# Shaping a minibinder against a Gfa-like protein from Pseudomonas batumici

How can one small protein satisfy a surface that mixes aromatic rings, aliphatic side chains, hydroxyl groups and charges of both signs? Such a site on the Gfa-like protein of Pseudomonas batumici asks a binder to cover nonpolar patches without stranding polar groups. All structures and binding effects described here come from computational prediction, not from measurement.

Target sequence: MNNQTPHATGTCRCGQVTFETHCGPVITSACHCVGCQKMSSSAFSLTALFPAEGFVITQGIPVIGGLHGTTRHFFCPYCLTWLFTRPAGNEAYIGVRSSLLDNPEHYAPFMETWTREKLSWANTGALVSYEAFPEPQDYPALMAQFSQR

Starting binder, 93 residues: MKNLSKKRKEELQKVLKQNPEMMPAMPMQMAMSPDNKHIESFGKYFYDKKGLSEEEVEDALEVLVDDNSEYLSEKDYQDMLKELRKYFKRKRQ

Each step makes a substitution in the incumbent, the best binder so far, and is judged against it.

## Step 1: p.Asp76Ser

Binder Asp76, in helix 5, rests against target Gly69. What follows from a smaller, neutral side chain?

Result: Predicted binding is greatly reduced, and the model cannot place the binder reliably. So modest a contact hardly explains this; the carboxylate may support the binder's fold or charge balance.

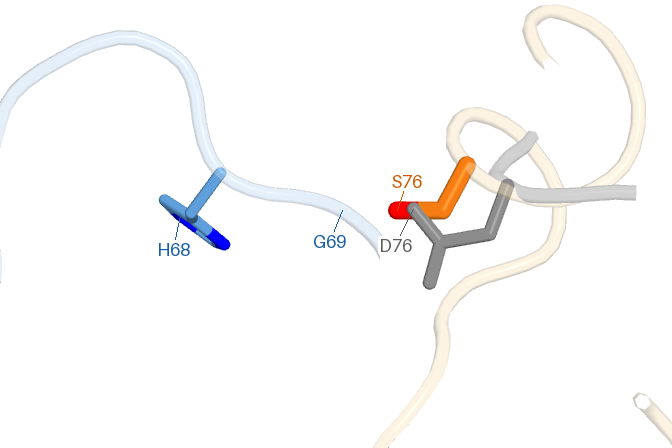
The p.Asp76Ser substitution beside target His68 and Gly69, with the old side chain gray, the new one orange and target residues blue. Here and below, any dashes link polar atoms that lie close in one sampled model; a bond that most other predictions lack is treated as absent in the text.

## Step 2: p.Met28Ser

From helix 2, binder Met28 reaches target Leu49, Tyr93, Tyr139 and Met143. How does serine fare here?

Result: The modelled interaction gets much weaker, with no dependable bound arrangement. A short polar side chain probably leaves this hydrophobic pocket unfilled.

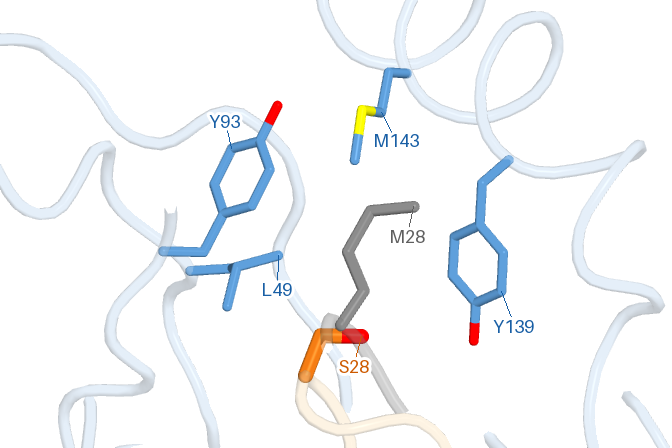
Target Leu49, Tyr93, Tyr139 and Met143 around p.Met28Ser.

## Step 3: p.His38Arg

Binder His38, in helix 3, only grazes target Thr70 and Phe133. What does a long, positive side chain do?

Result: The variant scores far below the incumbent, and its docking is uncertain. Histidine may occupy a confined space that suits nothing larger, although its faint contacts cannot establish that.

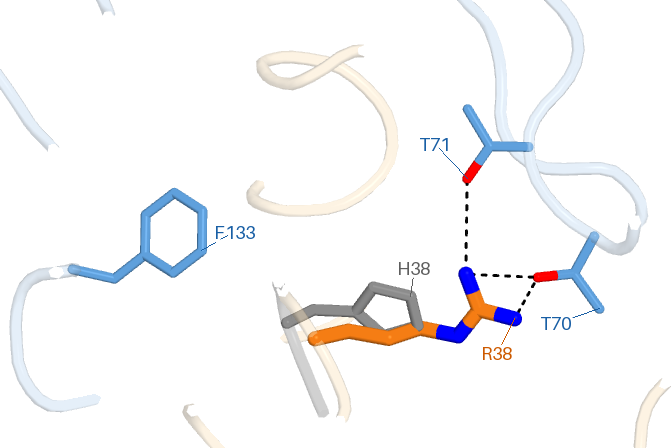
The p.His38Arg substitution near target Thr70, Thr71 and Phe133.

## Step 4: p.Pro34Val

Binder Pro34, in a loop, lies against target Gly35, Cys36 and Met39, and its backbone hydrogen-bonds to target His73. What happens with valine?

Result: Predicted binding falls sharply, and no trustworthy complex emerges. Valine branches close to the backbone, which may be awkward for this loop's shape.

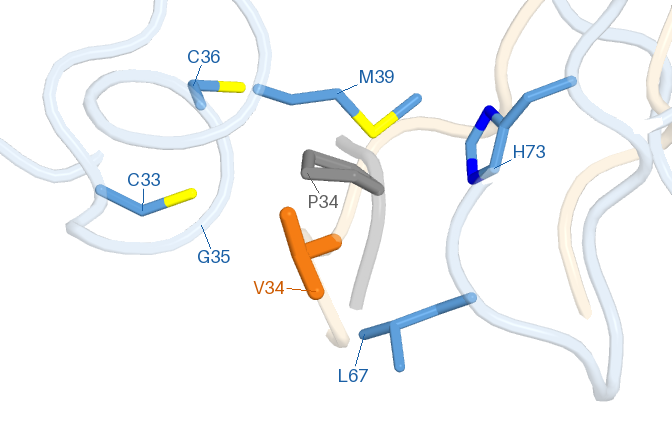
The p.Pro34Val variant overlaid on the earlier design's pose, by target Gly35, Cys36, Met39 and His73.

## Step 5: p.Lys37Ala

Binder Lys37, in helix 3, runs along target Cys33, Trp114 and Phe133 and forms a salt bridge with target Glu117. What is the effect of trimming it to a methyl group?

Result: The modelled interaction is far weaker, leaving the binder's position unresolved. Lysine likely does double duty, covering aromatic surface with its carbon chain while its amine pairs with the acid. Alanine can do neither.

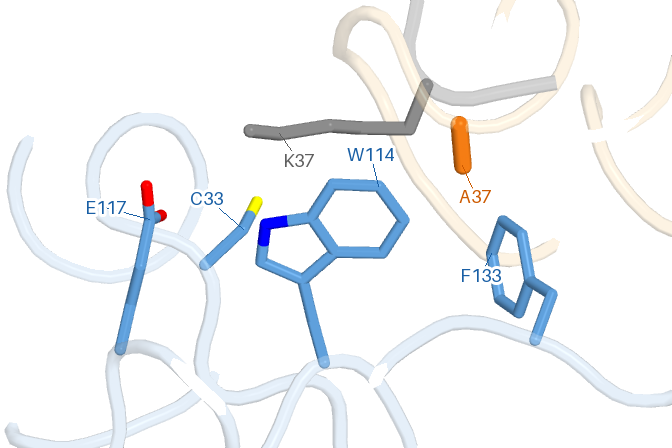
Target Cys33, Trp114, Glu117 and Phe133 around p.Lys37Ala.

## Step 6: p.Met80Lys

Binder Met80, in helix 5, leans on target Thr70. How does a charged side chain of similar length compare?

Result: It scores far below the incumbent and yields no convincing placement. The amine may be costly to shield from water here, or may disturb the binder's own packing.

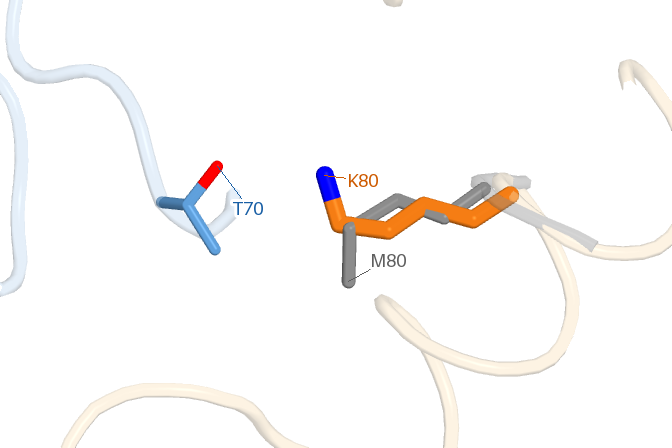
The p.Met80Lys substitution next to target Thr70.

## Step 7: p.Gln29Glu

Binder Gln29, in helix 2, contacts target Phe133 and Tyr139, hydrogen-bonding to the tyrosine. What changes when the amide becomes a carboxylate?

Result: Predicted binding is improved, and this variant becomes the incumbent. Glu29 keeps the same contacts, while binder Met32 now also reaches target Phe133. Glutamate preserves glutamine's shape and may accept a stronger hydrogen bond from the tyrosine hydroxyl.

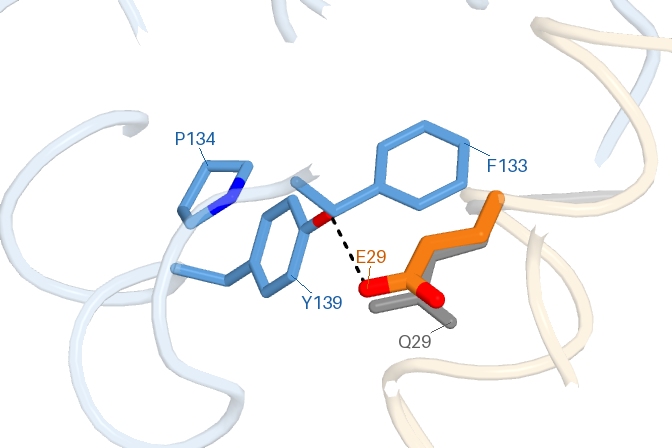
Target Phe133, Pro134 and Tyr139 beside p.Gln29Glu.

## Step 8: p.His38Phe

Binder His38 still brushes target Thr70 and Phe133. How does a nonpolar ring perform?

Result: The modelled interaction gets much weaker. Phe38 makes the same faint contacts, but binder Met28 loses target Met143 and binder Met32 loses target Thr47. With arginine also unfavorable, histidine's compact polar ring may help position the neighboring helix 2.

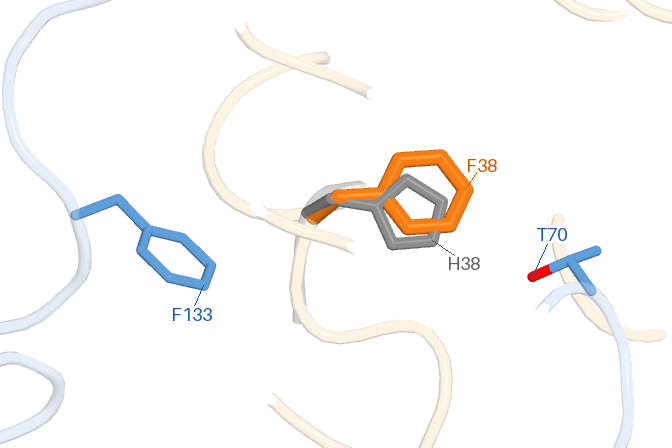
The p.His38Phe substitution near target Thr70 and Phe133.

## Step 9: p.Asp76Thr

In the incumbent, binder Asp76 touches target Gly69 and Thr70. What about threonine, close in size but neutral?

Result: Predicted binding is strongly reduced, and the complex is poorly defined. Serine and threonine both lack the carboxylate, suggesting that a hydroxyl cannot stand in for it.

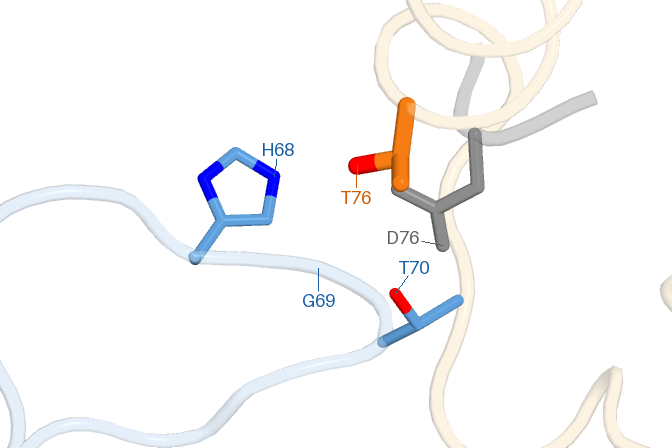
Target His68, Gly69 and Thr70 beside p.Asp76Thr.

## Step 10: p.Met28Phe

Binder Met28 sits among target Leu49, Tyr93, Tyr139 and Met143. How does the pocket respond to an aromatic ring?

Result: The variant scores far below the incumbent. Phe28 retains those partners. Binder Pro27 and Met30 gain target Pro87 and Ala88, respectively, and the binder's Ala31 backbone hydrogen-bonds to target Arg97. However, binder Glu29 stops packing against target Tyr139, and binder Tyr45 leaves target Pro136. The rigid ring seems to shift the helix, whereas flexible methionine fills the pocket comfortably.

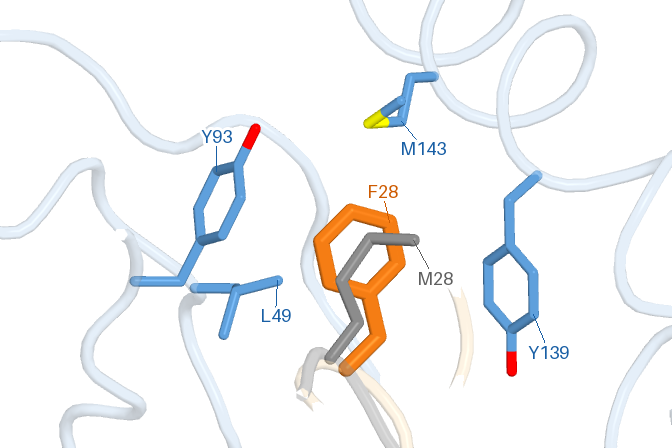
The p.Met28Phe substitution among target Leu49, Tyr93, Tyr139 and Met143.

## Step 11: p.Met30Leu

Binder Met30, in helix 2, spans target Thr70, Thr71 and Pro87. What does a branched hydrophobic side chain make of this surface?

Result: Predicted binding drops steeply. Leu30 keeps target Thr71 and Pro87 but misses Thr70, and binder Met28 loses target Met143. Methionine's longer, unbranched reach probably matters beyond hydrophobicity alone.

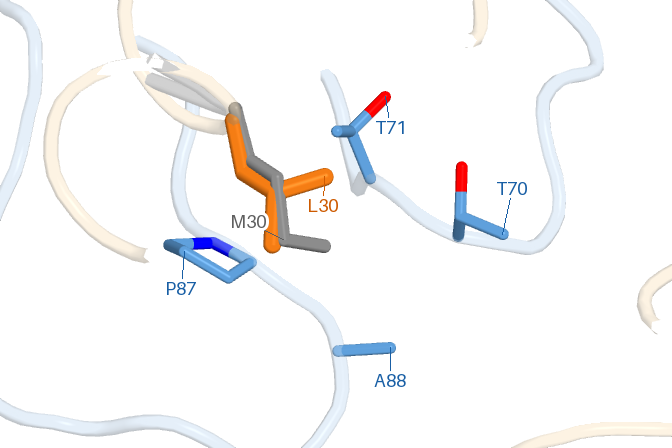
Target Thr70, Thr71, Pro87 and Ala88 around p.Met30Leu.

## Step 12: p.Asp76Met

Binder Asp76 remains against target Gly69 and Thr70. How does a longer, nonpolar residue fare?

Result: The modelled interaction is much weaker, with no reliable binding mode. Small, branched and long neutral replacements now share this outcome. That points toward a role for the charge, though the contacts reveal no charged partner on the target.

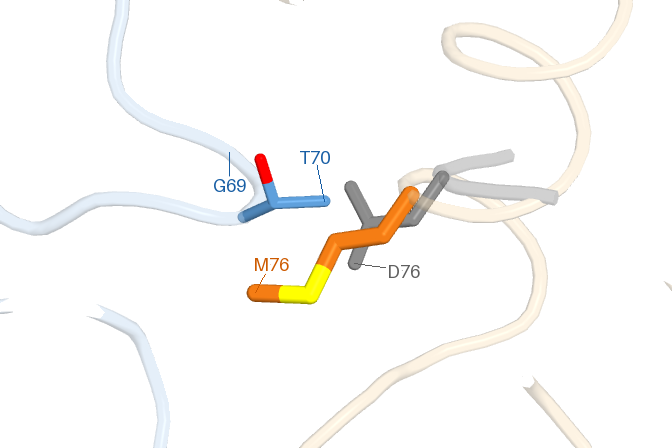
The p.Asp76Met substitution beside target Gly69 and Thr70.

## Step 13: p.Ala31Tyr

Binder Ala31, in helix 2, lightly touches target Thr47, Leu49, Thr85, Pro87, Ile94, Gly95 and Arg97. What happens when a large ring takes its place?

Result: The design scores far below the incumbent and cannot be docked with confidence. Light contacts on many sides probably indicate a closely enclosed methyl group, with no room for tyrosine.

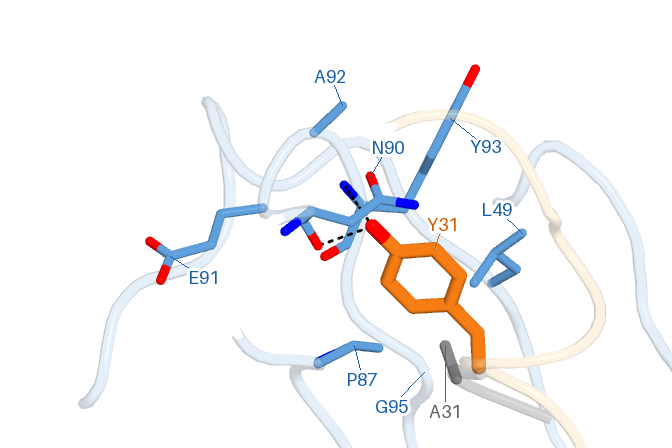
The p.Ala31Tyr substitution amid target Leu49, Pro87, Tyr93 and Gly95.

## Step 14: p.Glu40Ile

Binder Glu40, in helix 3, lies against target Trp114 and forms a salt bridge with target Arg116. How does a purely hydrophobic residue compare?

Result: Predicted binding is heavily reduced, and the binder's orientation becomes uncertain. Isoleucine cannot pair with the arginine. That loss may be especially costly because binder Arg90 places another positive charge near target Arg116.

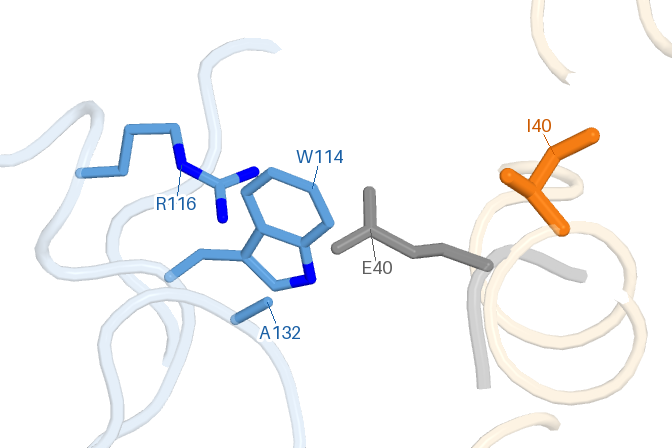
Target Trp114, Arg116 and Ala132 around p.Glu40Ile.

## Step 15: p.Pro34Asp

Binder Pro34 nestles against target Gly35, Cys36 and Met39. What does a short acidic residue do in this loop?

Result: Predicted binding is essentially unchanged, so the incumbent keeps proline. Asp34 retains target Gly35 and Met39 but not Cys36. Binder Asp35 now touches target Leu67 and hydrogen-bonds to target His73. Binder Met32 trades target Phe133 for Leu49, and binder Met30 loses target Thr71. Gains and losses appear to cancel. Aspartate is common in turns and may suit this loop in a way valine does not.

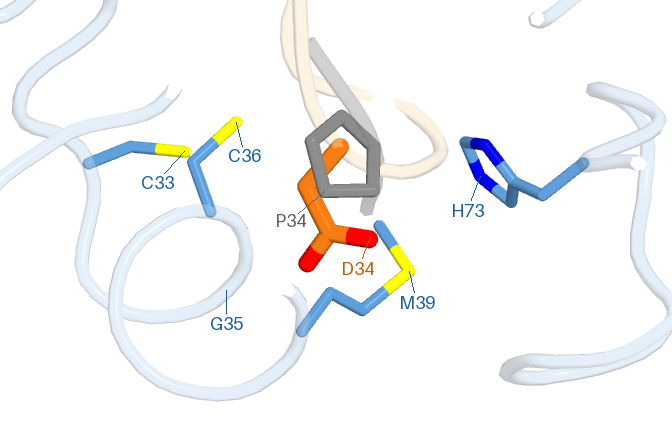
The p.Pro34Asp substitution near target Gly35, Cys36, Met39 and His73.

## Step 16: p.Pro27Ala

Binder Pro27, in helix 2, presses against target Asn90. What follows from exchanging its ring for a methyl group?

Result: The modelled interaction gets stronger, and Ala27 joins Glu29 in the incumbent. It only skims target Pro87, Asn90 and Tyr93, so added packing does not explain the gain. Alanine restores a backbone NH and may let the helix settle more easily.

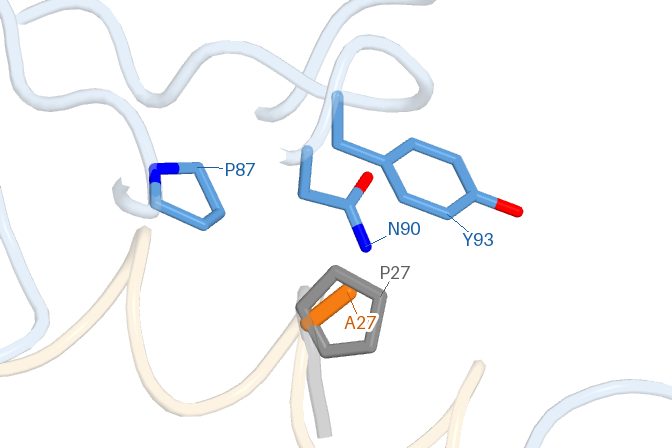
Target Pro87, Asn90 and Tyr93 beside p.Pro27Ala.

## Step 17: p.Pro24Asp

Binder Pro24, also in helix 2, makes only glancing contact with target Tyr93. What is the effect of aspartate here?

Result: The variant scores above the incumbent and replaces it. Asp24 is just as marginal a contact, but the binder's Ala31 backbone gains a hydrogen bond to target Arg97. Removing proline may allow the helix to adjust. That bond also appears with p.Met28Phe, so it is no guarantee of improvement by itself.

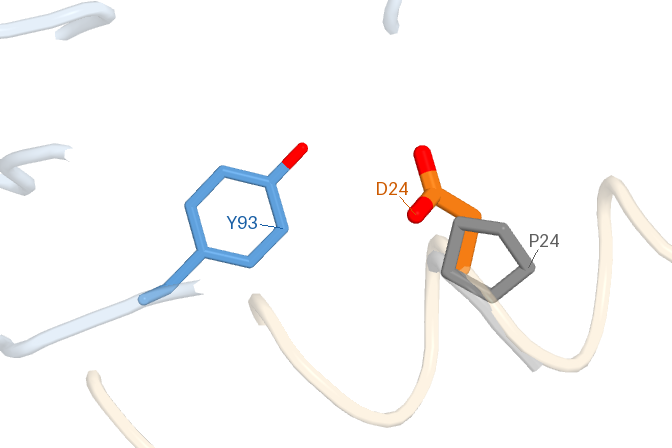
The p.Pro24Asp substitution near target Tyr93.

## The final design

The best design carries p.Pro24Asp + p.Pro27Ala + p.Gln29Glu. It scores far above the starting binder, and its interface is predicted with confidence.

Final sequence: MKNLSKKRKEELQKVLKQNPEMMDAMAMEMAMSPDNKHIESFGKYFYDKKGLSEEEVEDALEVLVDDNSEYLSEKDYQDMLKELRKYFKRKRQ

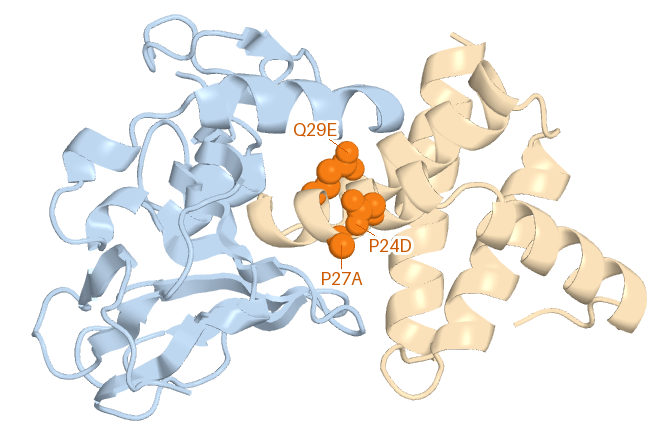
The whole final complex, with the target pale blue, the binder pale orange and the side chains that differ from the start as orange spheres.

## What this target wants from a binder

The predictions favor a closely fitted helix 2. Binder positions 28 and 30 prefer flexible, unbranched methionine, the first against target Leu49, Tyr93 and Tyr139, the second across target Thr70, Thr71 and Pro87. Position 31 appears to need a small residue, with its backbone near target Arg97. Glutamate at 29 suits target Tyr139, while aspartate at 24 and alanine at 27 are favored over proline. Binder Met32 also lines the interface, although it is never varied here.

In helix 3, the predictions favor long, charged side chains that combine packing with salt bridges: binder Lys37 for target Glu117 and binder Glu40 for target Arg116, both against target Trp114. The preceding loop accepts proline or aspartate at 34. Binder His38, Asp76 and Met80 are best retained despite their modest contacts.

The changes to avoid, by these predictions, are aromatic bulk at 28 or 31, serine at 28, leucine at 30, valine at 34, larger residues at 38, loss of charge at 37, 40 or 76, and lysine at 80.